# A nanobody against an archaeal Roadblock/LAMTOR2 domain

A phenylalanine on an exposed strand is the landmark of our site on the target, an archaeal Roadblock/LAMTOR2 domain-containing protein. Around it lie helices and a loop bearing acidic residues. The binder is a 125-residue nanobody, and every structure and binding outcome here comes from computation, not measurement.

Target: MIEKPLEELSWIEGVREIYVVSQEGFVLFKRGESGEDVAQTLVGYLNNIGLKETELGDLEFGIFDGEKMSSIVVLGKRISLVVFLESEFSLAFTIKKAKEAVQKIESLI

Starting binder: QVQLVESGGGSVQAGGSLRLSCAASGTTSDFYALGWFRQAPGKEREGVAALLTILDETYYADSVKGRFTVSLDNAKNTVYLQMNSLKPEDTALYYCAAVRKGGIFFLGLGGYNYWGQGTQVTVSA

Predicted complex (target, then binder):
């Protein structure tokens, strides 16, 4: 079940909300109340910029900075993971863990 | 505001080496990524190499893998492109580019919003 990788992400200090979004744009799972529309919009944005494969590798993730929160979007083959992280906390650690979580989720579905 | 200044371009015979430098006016801890791009006459600009400073990861175009190496000197706020085994096809204007924190970044082509003026590399047969 995908709850365990998501629960582990939720333990990261500063993580406030988590969304799993399908290729079609549906929220398959969420941990949070306010970020669903933003999560769907960010996944749609990355999918629509037309960068599926580049000379430097596939598009894997994006960072969208706000004043108090950063939005991290990690693209998988069948799902994307969106994590909202408070700005004073580590983006690098959270991105690494989010990438690992996407891999685990995709192995289960 | 970030300023990027490339240096180290020049003319070399095939098989030779050059090292490009890109000095940044800010600290490199202010960036998500630093990259090298190139544009040959009559062609579109293309990515050559990138250093994702946020993750300490490097990426290369297939055409340069094994020949080019990107590296960073944090103390000098300078990113380097070591170019070995150069080929005539590597002839191009080489640009340094950066993605500063506080914006939008995505791996590959997006979010590079600071660009240098370029340094010419010419490789003769």
């Amino acid at each position: 079940m995908i709850e365990k990788p998501l629960e582990e992400l939720s333990w990261i200090e500063g993580v406030r909300e988590i969304y799993v979004v399908s290729q079609e744009g549906f929220v398959l799972f969420k941990r949070g109340e306010s970020g669903e529309d933003v999560a769907q919009t960010l996944v749609g944005y990355l999918n629509n910029i037309g960068l599926k494969e580049t000379e430097l590798g596939d598009l894997e993730f994006g960072i969208f900075d706000g004043e108090k929160m950063s939005s991290i979007v990690v693209l998988g083959k069948r799902i994307s993971l969106v994590v909202f992280l408070e700005s004073e906390f580590s983006l690098a650690f959270t991105i690494k863990k989010a990438k690992e979580a996407v891999q685990k989720i995709e192995s289960l579905i | 505001q970030v300023q990027l200044v490339e240096s180290g371009g020049g003319s070399v015979q095939a098989g030779g080496s050059l090292r490009l430098s890109c000095a940044a006016s800010g600290t490199t801890s202010d960036f998500y990524a630093l990259g090298w791009f190139r544009q040959a006459p009559g062609k579109e600009r293309e990515g050559v190499a990138a250093l994702l400073t946020i993750l300490d990861e490097t990426y290369y175009a297939d055409s340069v893998k094994g020949r080019f190496t990107v590296s960073l000197d944090n103390a000098k706020n300078t990113v380097y492109l070591q170019m070995n085994s150069l080929k005539p096809e590597d002839t191009a204007l080489y640009y340094c580019a950066a993605v500063r924190k506080g914006g939008i970044f995505f791996l590959g082509l997006g979010g590079y919003n600071y660009w240098g003026q370029g340094t010419q590399v010419t490789v003769s047969a």

Numbering runs sequentially along each chain, not by an antibody scheme. The landmark is target F61, on the strand from F61 to D65. The binder's CDR3 pairs with this strand, while CDR1 and CDR2 reach both the strand and the helix carrying target L91, A92 and I95. All changes are in the binder, and each mutant is made from and compared with the template, the best design so far.

## CDR3 and the exposed strand

After Y32->L, I104->P and F106->Y, the binder is predicted to bind more loosely. Binder 32 loses its hydrogen bond to target D65, 104 leaves target F64, and 106 leaves the greasy patch around target Y45, L46 and I49. Backbone bonds to the strand also go, perhaps because proline distorts CDR3.

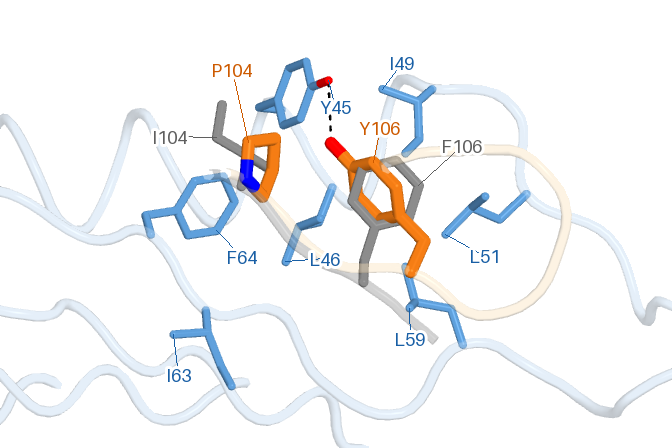
F106->Y and I104->P near target Y45, L46, I49 and F64, with old side chains gray, new ones orange and target residues blue. Here and below, any dashes link polar atoms that lie close in one sampled model; the description keeps to bonds found in a majority of the models.

The I54->V, F106->Y, L107->R mutant is predicted to keep its affinity. Binder V54 trades target L91 for I63. This time binder Y106 holds part of the patch, and R107 adds a salt bridge to target E60. Gains and losses may cancel.

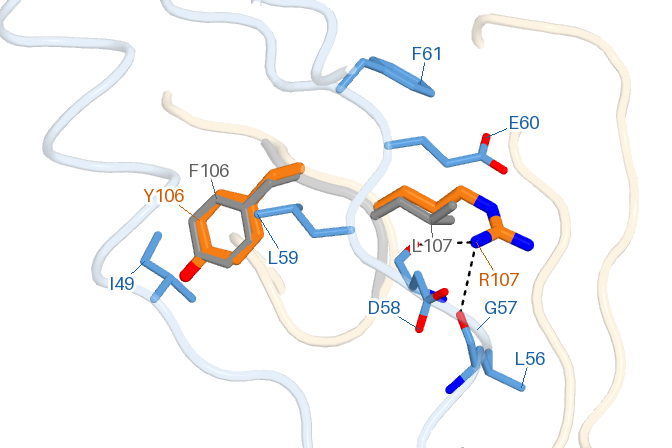
F106->Y and L107->R near target I49, D58, E60 and F61.

Introducing N113->S leaves predicted affinity about the same. Neither side chain at this CDR3 position makes lasting contact with the target.

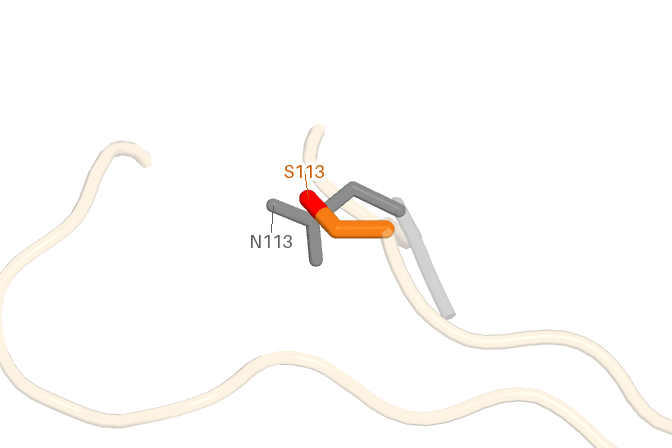
N113->S, with no target residue close enough to draw.

Set against the template, the D30->N, L109->R, N113->D mutant is modelled as an equivalent binder. Binder 30 and 113 stay clear of the target, while R109 forms a salt bridge with target E55. Exposed charge pairs often add little, since water competes for both partners.

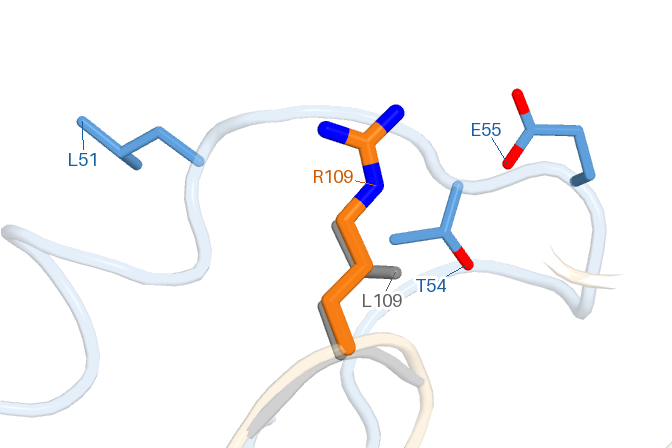
L109->R near target L51, T54 and E55.

## CDR1, CDR2 and the neighbouring helix

The thing to know about I54->Y, L55->W and L107->D is that together they weaken the predicted interaction. The CDR2 aromatics keep their predecessors' contacts, but binder Y32 and L52 lose packing on the strand. Binder D107 gains backbone hydrogen bonds yet sits near target E60, a like charge. Bulk and repulsion are both plausible causes.

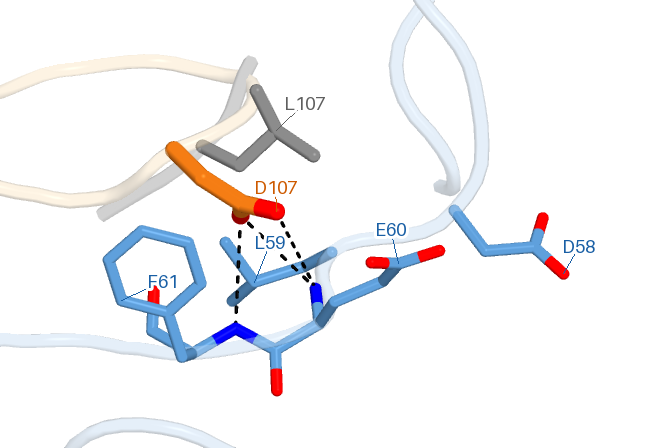
L107->D near target D58, L59, E60 and F61.

After Y32->F, Y59->T and G108->V, the binder is expected to bind less tightly. Without the hydroxyl, binder F32 still packs on target I63 and L91 but cannot hydrogen-bond to D65. Binder T59 swaps packing on target L56 for a bond to its backbone, and V108 only grazes that loop.

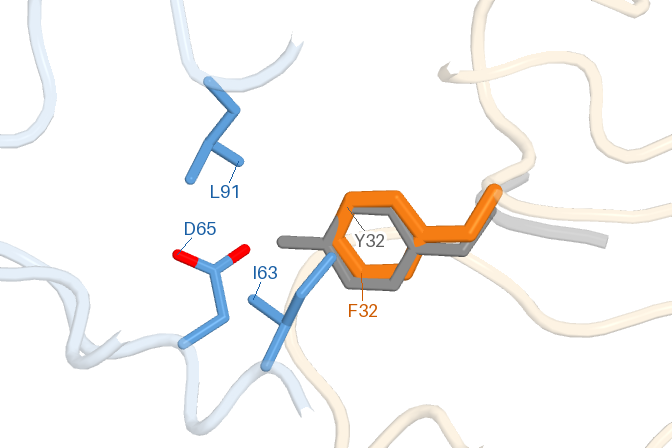
Y32->F near target I63, D65 and L91.

The Y32->H, L55->P, F106->M mutant loses much of its predicted affinity. No reliable pose emerges, so there are no new contacts to read. All three original side chains pack on the target, and we cannot apportion the damage.

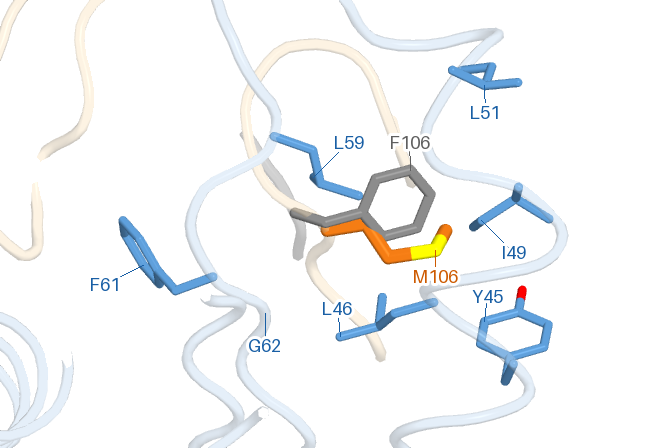
F106->M near target Y45, L46, I49 and F61.

Introducing L55->Y alone lowers predicted affinity. The binder's leucine fits among target F61, A92 and I95, whereas tyrosine keeps only A92 of these and reaches K96. Binder I54 also loses target L91. The space seems to suit a compact, nonpolar side chain.

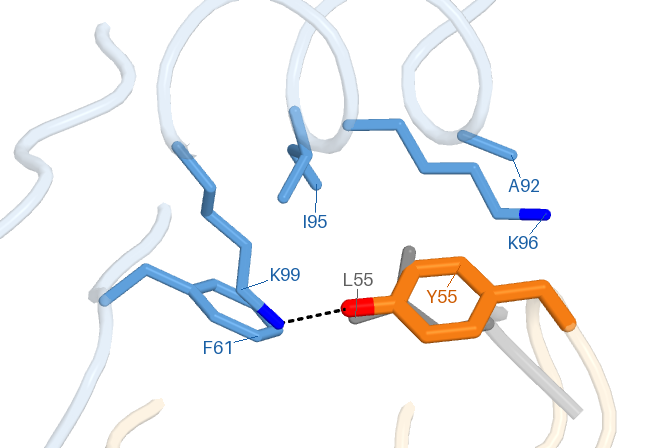
L55->Y near target F61, A92, I95 and K96.

Set against the template, the L55->E, K101->R, G102->A mutant is predicted to be a far weaker binder. Its pose is too uncertain to interpret. Glutamate would bring charge into a greasy space, and alanine might disturb the binder's backbone bond from 102 to target D65.

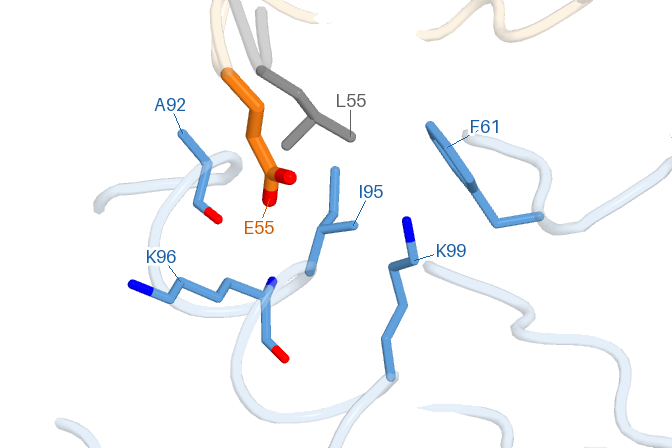
L55->E, laid onto the template's pose, near target F61, A92 and I95.

Taken together, A50->Y, I54->L and L55->F weaken the modelled interaction. Binder Y50 gains packing on target L56, and F55 keeps leucine's partners, but L54 loses target L91 and only brushes other residues. That loss or crowding in CDR2 may contribute, though the contacts do not settle it.

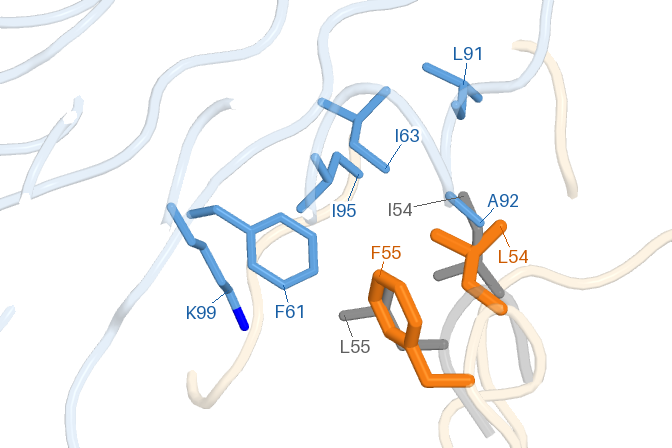
L55->F and I54->L near target F61, L91, A92 and I95.

## CDR3 between the strand and the greasy patch

After I104->M, L107->S and N113->S, the binder is predicted to bind more tightly, and this mutant becomes the template. Binder M104 still packs on target F64, and L109 now reaches target I49. Binder S107 keeps the backbone pairing with target F61 and adds hydrogen bonds to the backbone of D58, E60 and F61. A small, uncharged hydroxyl plausibly suits this spot, although serine is not tested alone.

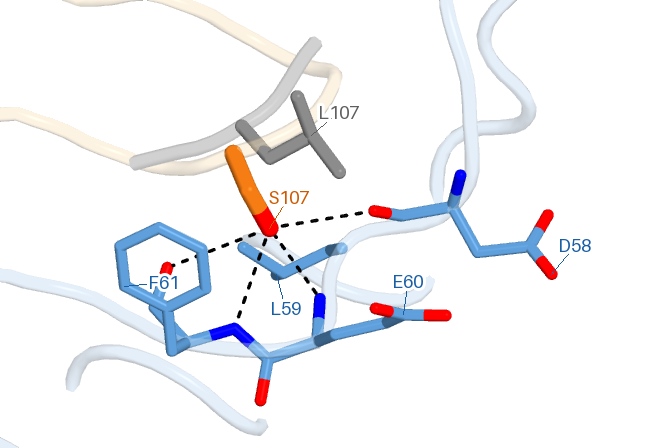
L107->S near target D58, L59, E60 and F61.

The L55->F, F105->I, F106->L mutant suffers a large drop in predicted affinity. Binder F55 keeps most of leucine's contacts. However, I105 loses target F61, and L106 abandons target Y45, L46, I49 and F64 for L59. CDR3 appears to lose its hydrophobic grip at neighbouring positions.

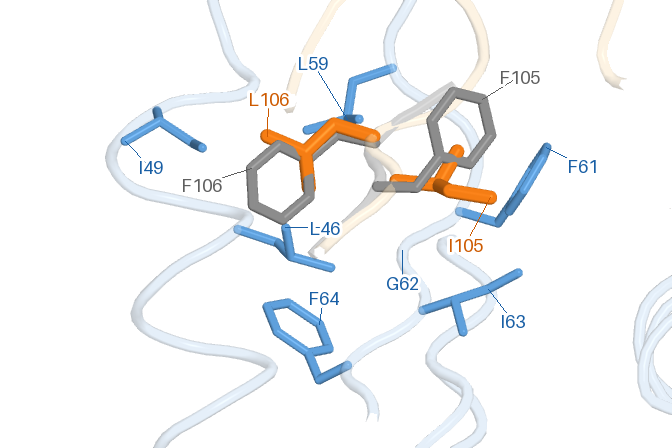
F106->L and F105->I near target L46, I49, F61 and I63.

Introducing F106->I alone raises predicted affinity, and the change is carried into the template. Isoleucine keeps target Y45, L46 and I49 while giving up F64. The contacts do not explain the gain, but its shape may fit better, or its branching near the backbone may steady CDR3.

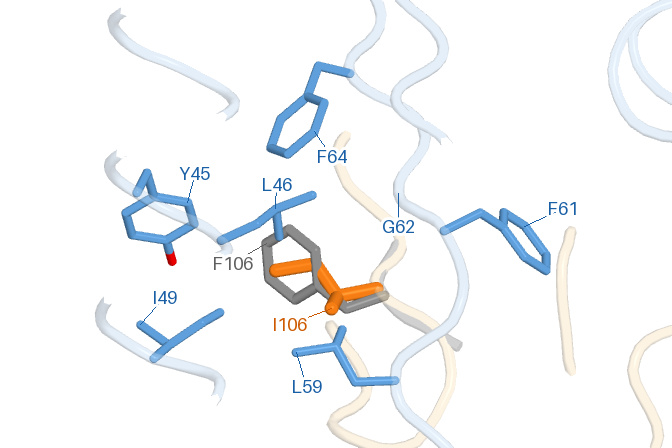
F106->I near target Y45, L46, I49 and F64.

Set against the template, the I106->F, S107->I, L109->R mutant is modelled as a much weaker binder. Binder F106 misses target Y45 and I49, and I107 loses serine's hydrogen bonds along with the backbone pairing to target F61. Binder R109 moves to target L51, K52 and T54, without a salt bridge.

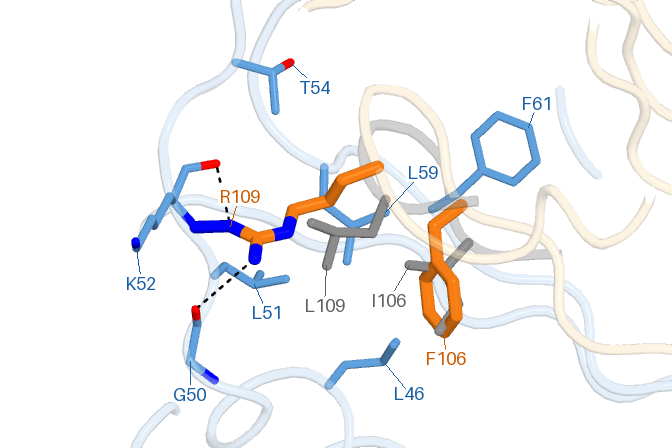
I106->F and L109->R near target L46, L51, K52 and T54.

The thing to know about G103->Y is that it leaves the predicted interaction essentially alone. Binder 103 holds target D65 through its backbone both before and after, and the ring finds no partner.

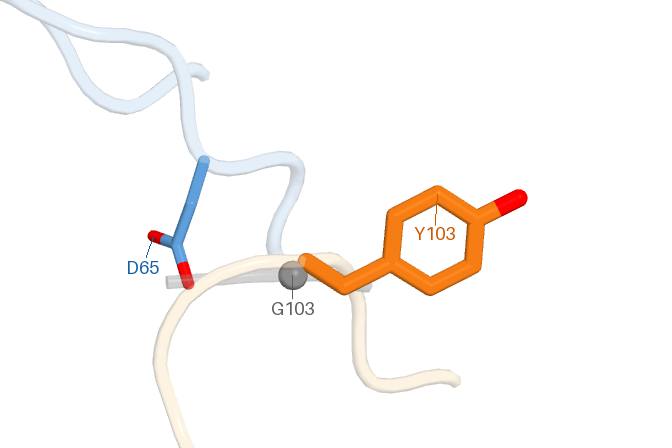
G103->Y beside target D65.

After G102->Y, F105->S and I106->L, the binder is expected to bind far more loosely. The model cannot place it with confidence. Serine removes a binder ring that packs on target F61, a plausible cost, but the other changes also alter contact positions.

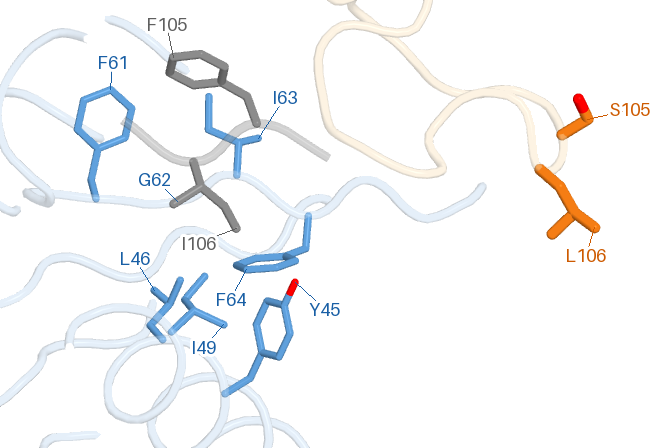
I106->L and F105->S, laid onto the template's pose, near target Y45, L46, F61 and I63.

## The acidic loop

The Y59->V, L109->S, G111->A mutant gains predicted affinity and becomes the template. Binder V59 keeps target L56 but loses G57, S109 gives up leucine's packing, and A111 makes no lasting contact. Meanwhile, the binder's framework engages target E55, with F37 packing on it and R45 forming a salt bridge. Smaller side chains at 59 and 109 may let the loop settle against the framework.

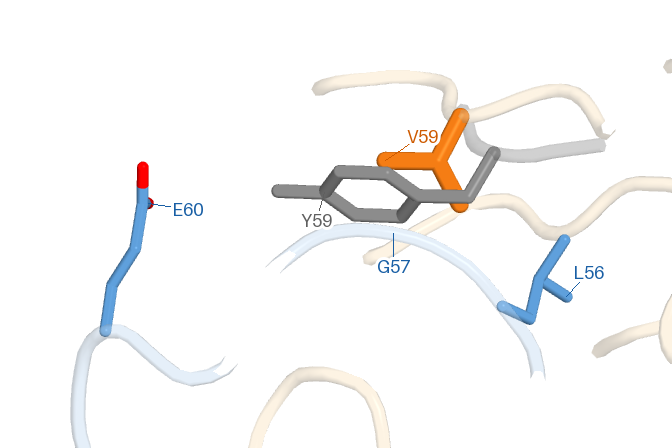
Y59->V near target L56, G57 and E60.

Introducing V59->P, I106->V and S107->Y sharply lowers predicted affinity. Binder P59 keeps target L56, but V106 trades target Y45 for L51, and Y107 loses the bond to target D58. The contacts from binder F37 and R45 to target E55 disappear, suggesting that the loop sits differently.

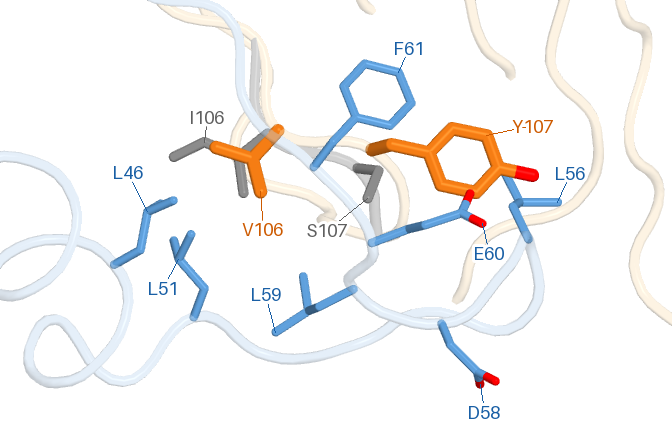
S107->Y and I106->V near target L46, D58, E60 and F61.

## What the target wants

The best design carries Y59->V, I104->M, F106->I, L107->S, L109->S, G111->A and N113->S. It has a confidently modelled interface and is predicted to bind far better than the starting nanobody.

Final binder: QVQLVESGGGSVQAGGSLRLSCAASGTTSDFYALGWFRQAPGKEREGVAALLTILDETVYADSVKGRFTVSLDNAKNTVYLQMNSLKPEDTALYYCAAVRKGGMFISGSGAYSYWGQGTQVTVSA

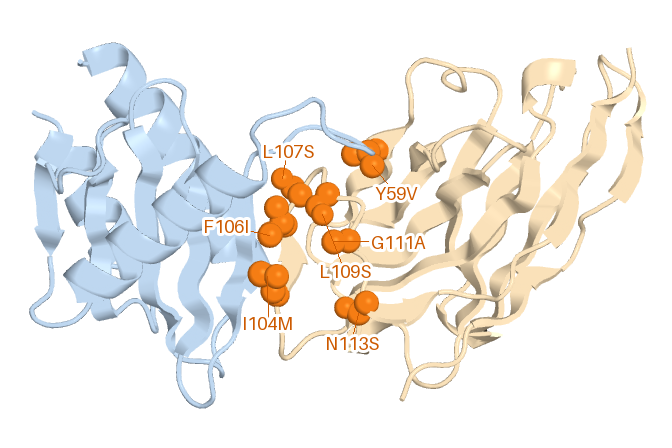
The final complex, target pale blue and binder pale orange, with side chains that differ from the start as orange spheres.

The predictions favor a CDR3 whose backbone pairs with target F61, I63 and D65, and with E55 and L56 in the loop. They favor hydrophobic side chains alongside: binder M104 on target Y45 and F64, F105 on target F61 and I63, and I106 on target Y45 and L46. At binder 107 they favor serine, which bonds to the target's backbone.

Outside CDR3, they favor keeping binder Y32, whose hydroxyl reaches target D65, and L55, packed against target F61 and I95. Small residues at binder 59 and 109 accompany the framework's hold on target E55.

The predictions argue against tyrosine at binder 55, and every other replacement there also belongs to a mutant modelled as weaker. The same goes for replacing binder Y32 or F105, for leucine, methionine or valine at 106, and for aspartate, isoleucine or tyrosine at 107. These warnings are less certain because the changes come in groups. Binder 103 and 113 tolerate the changes tried, and an added salt bridge does not guarantee a predicted gain.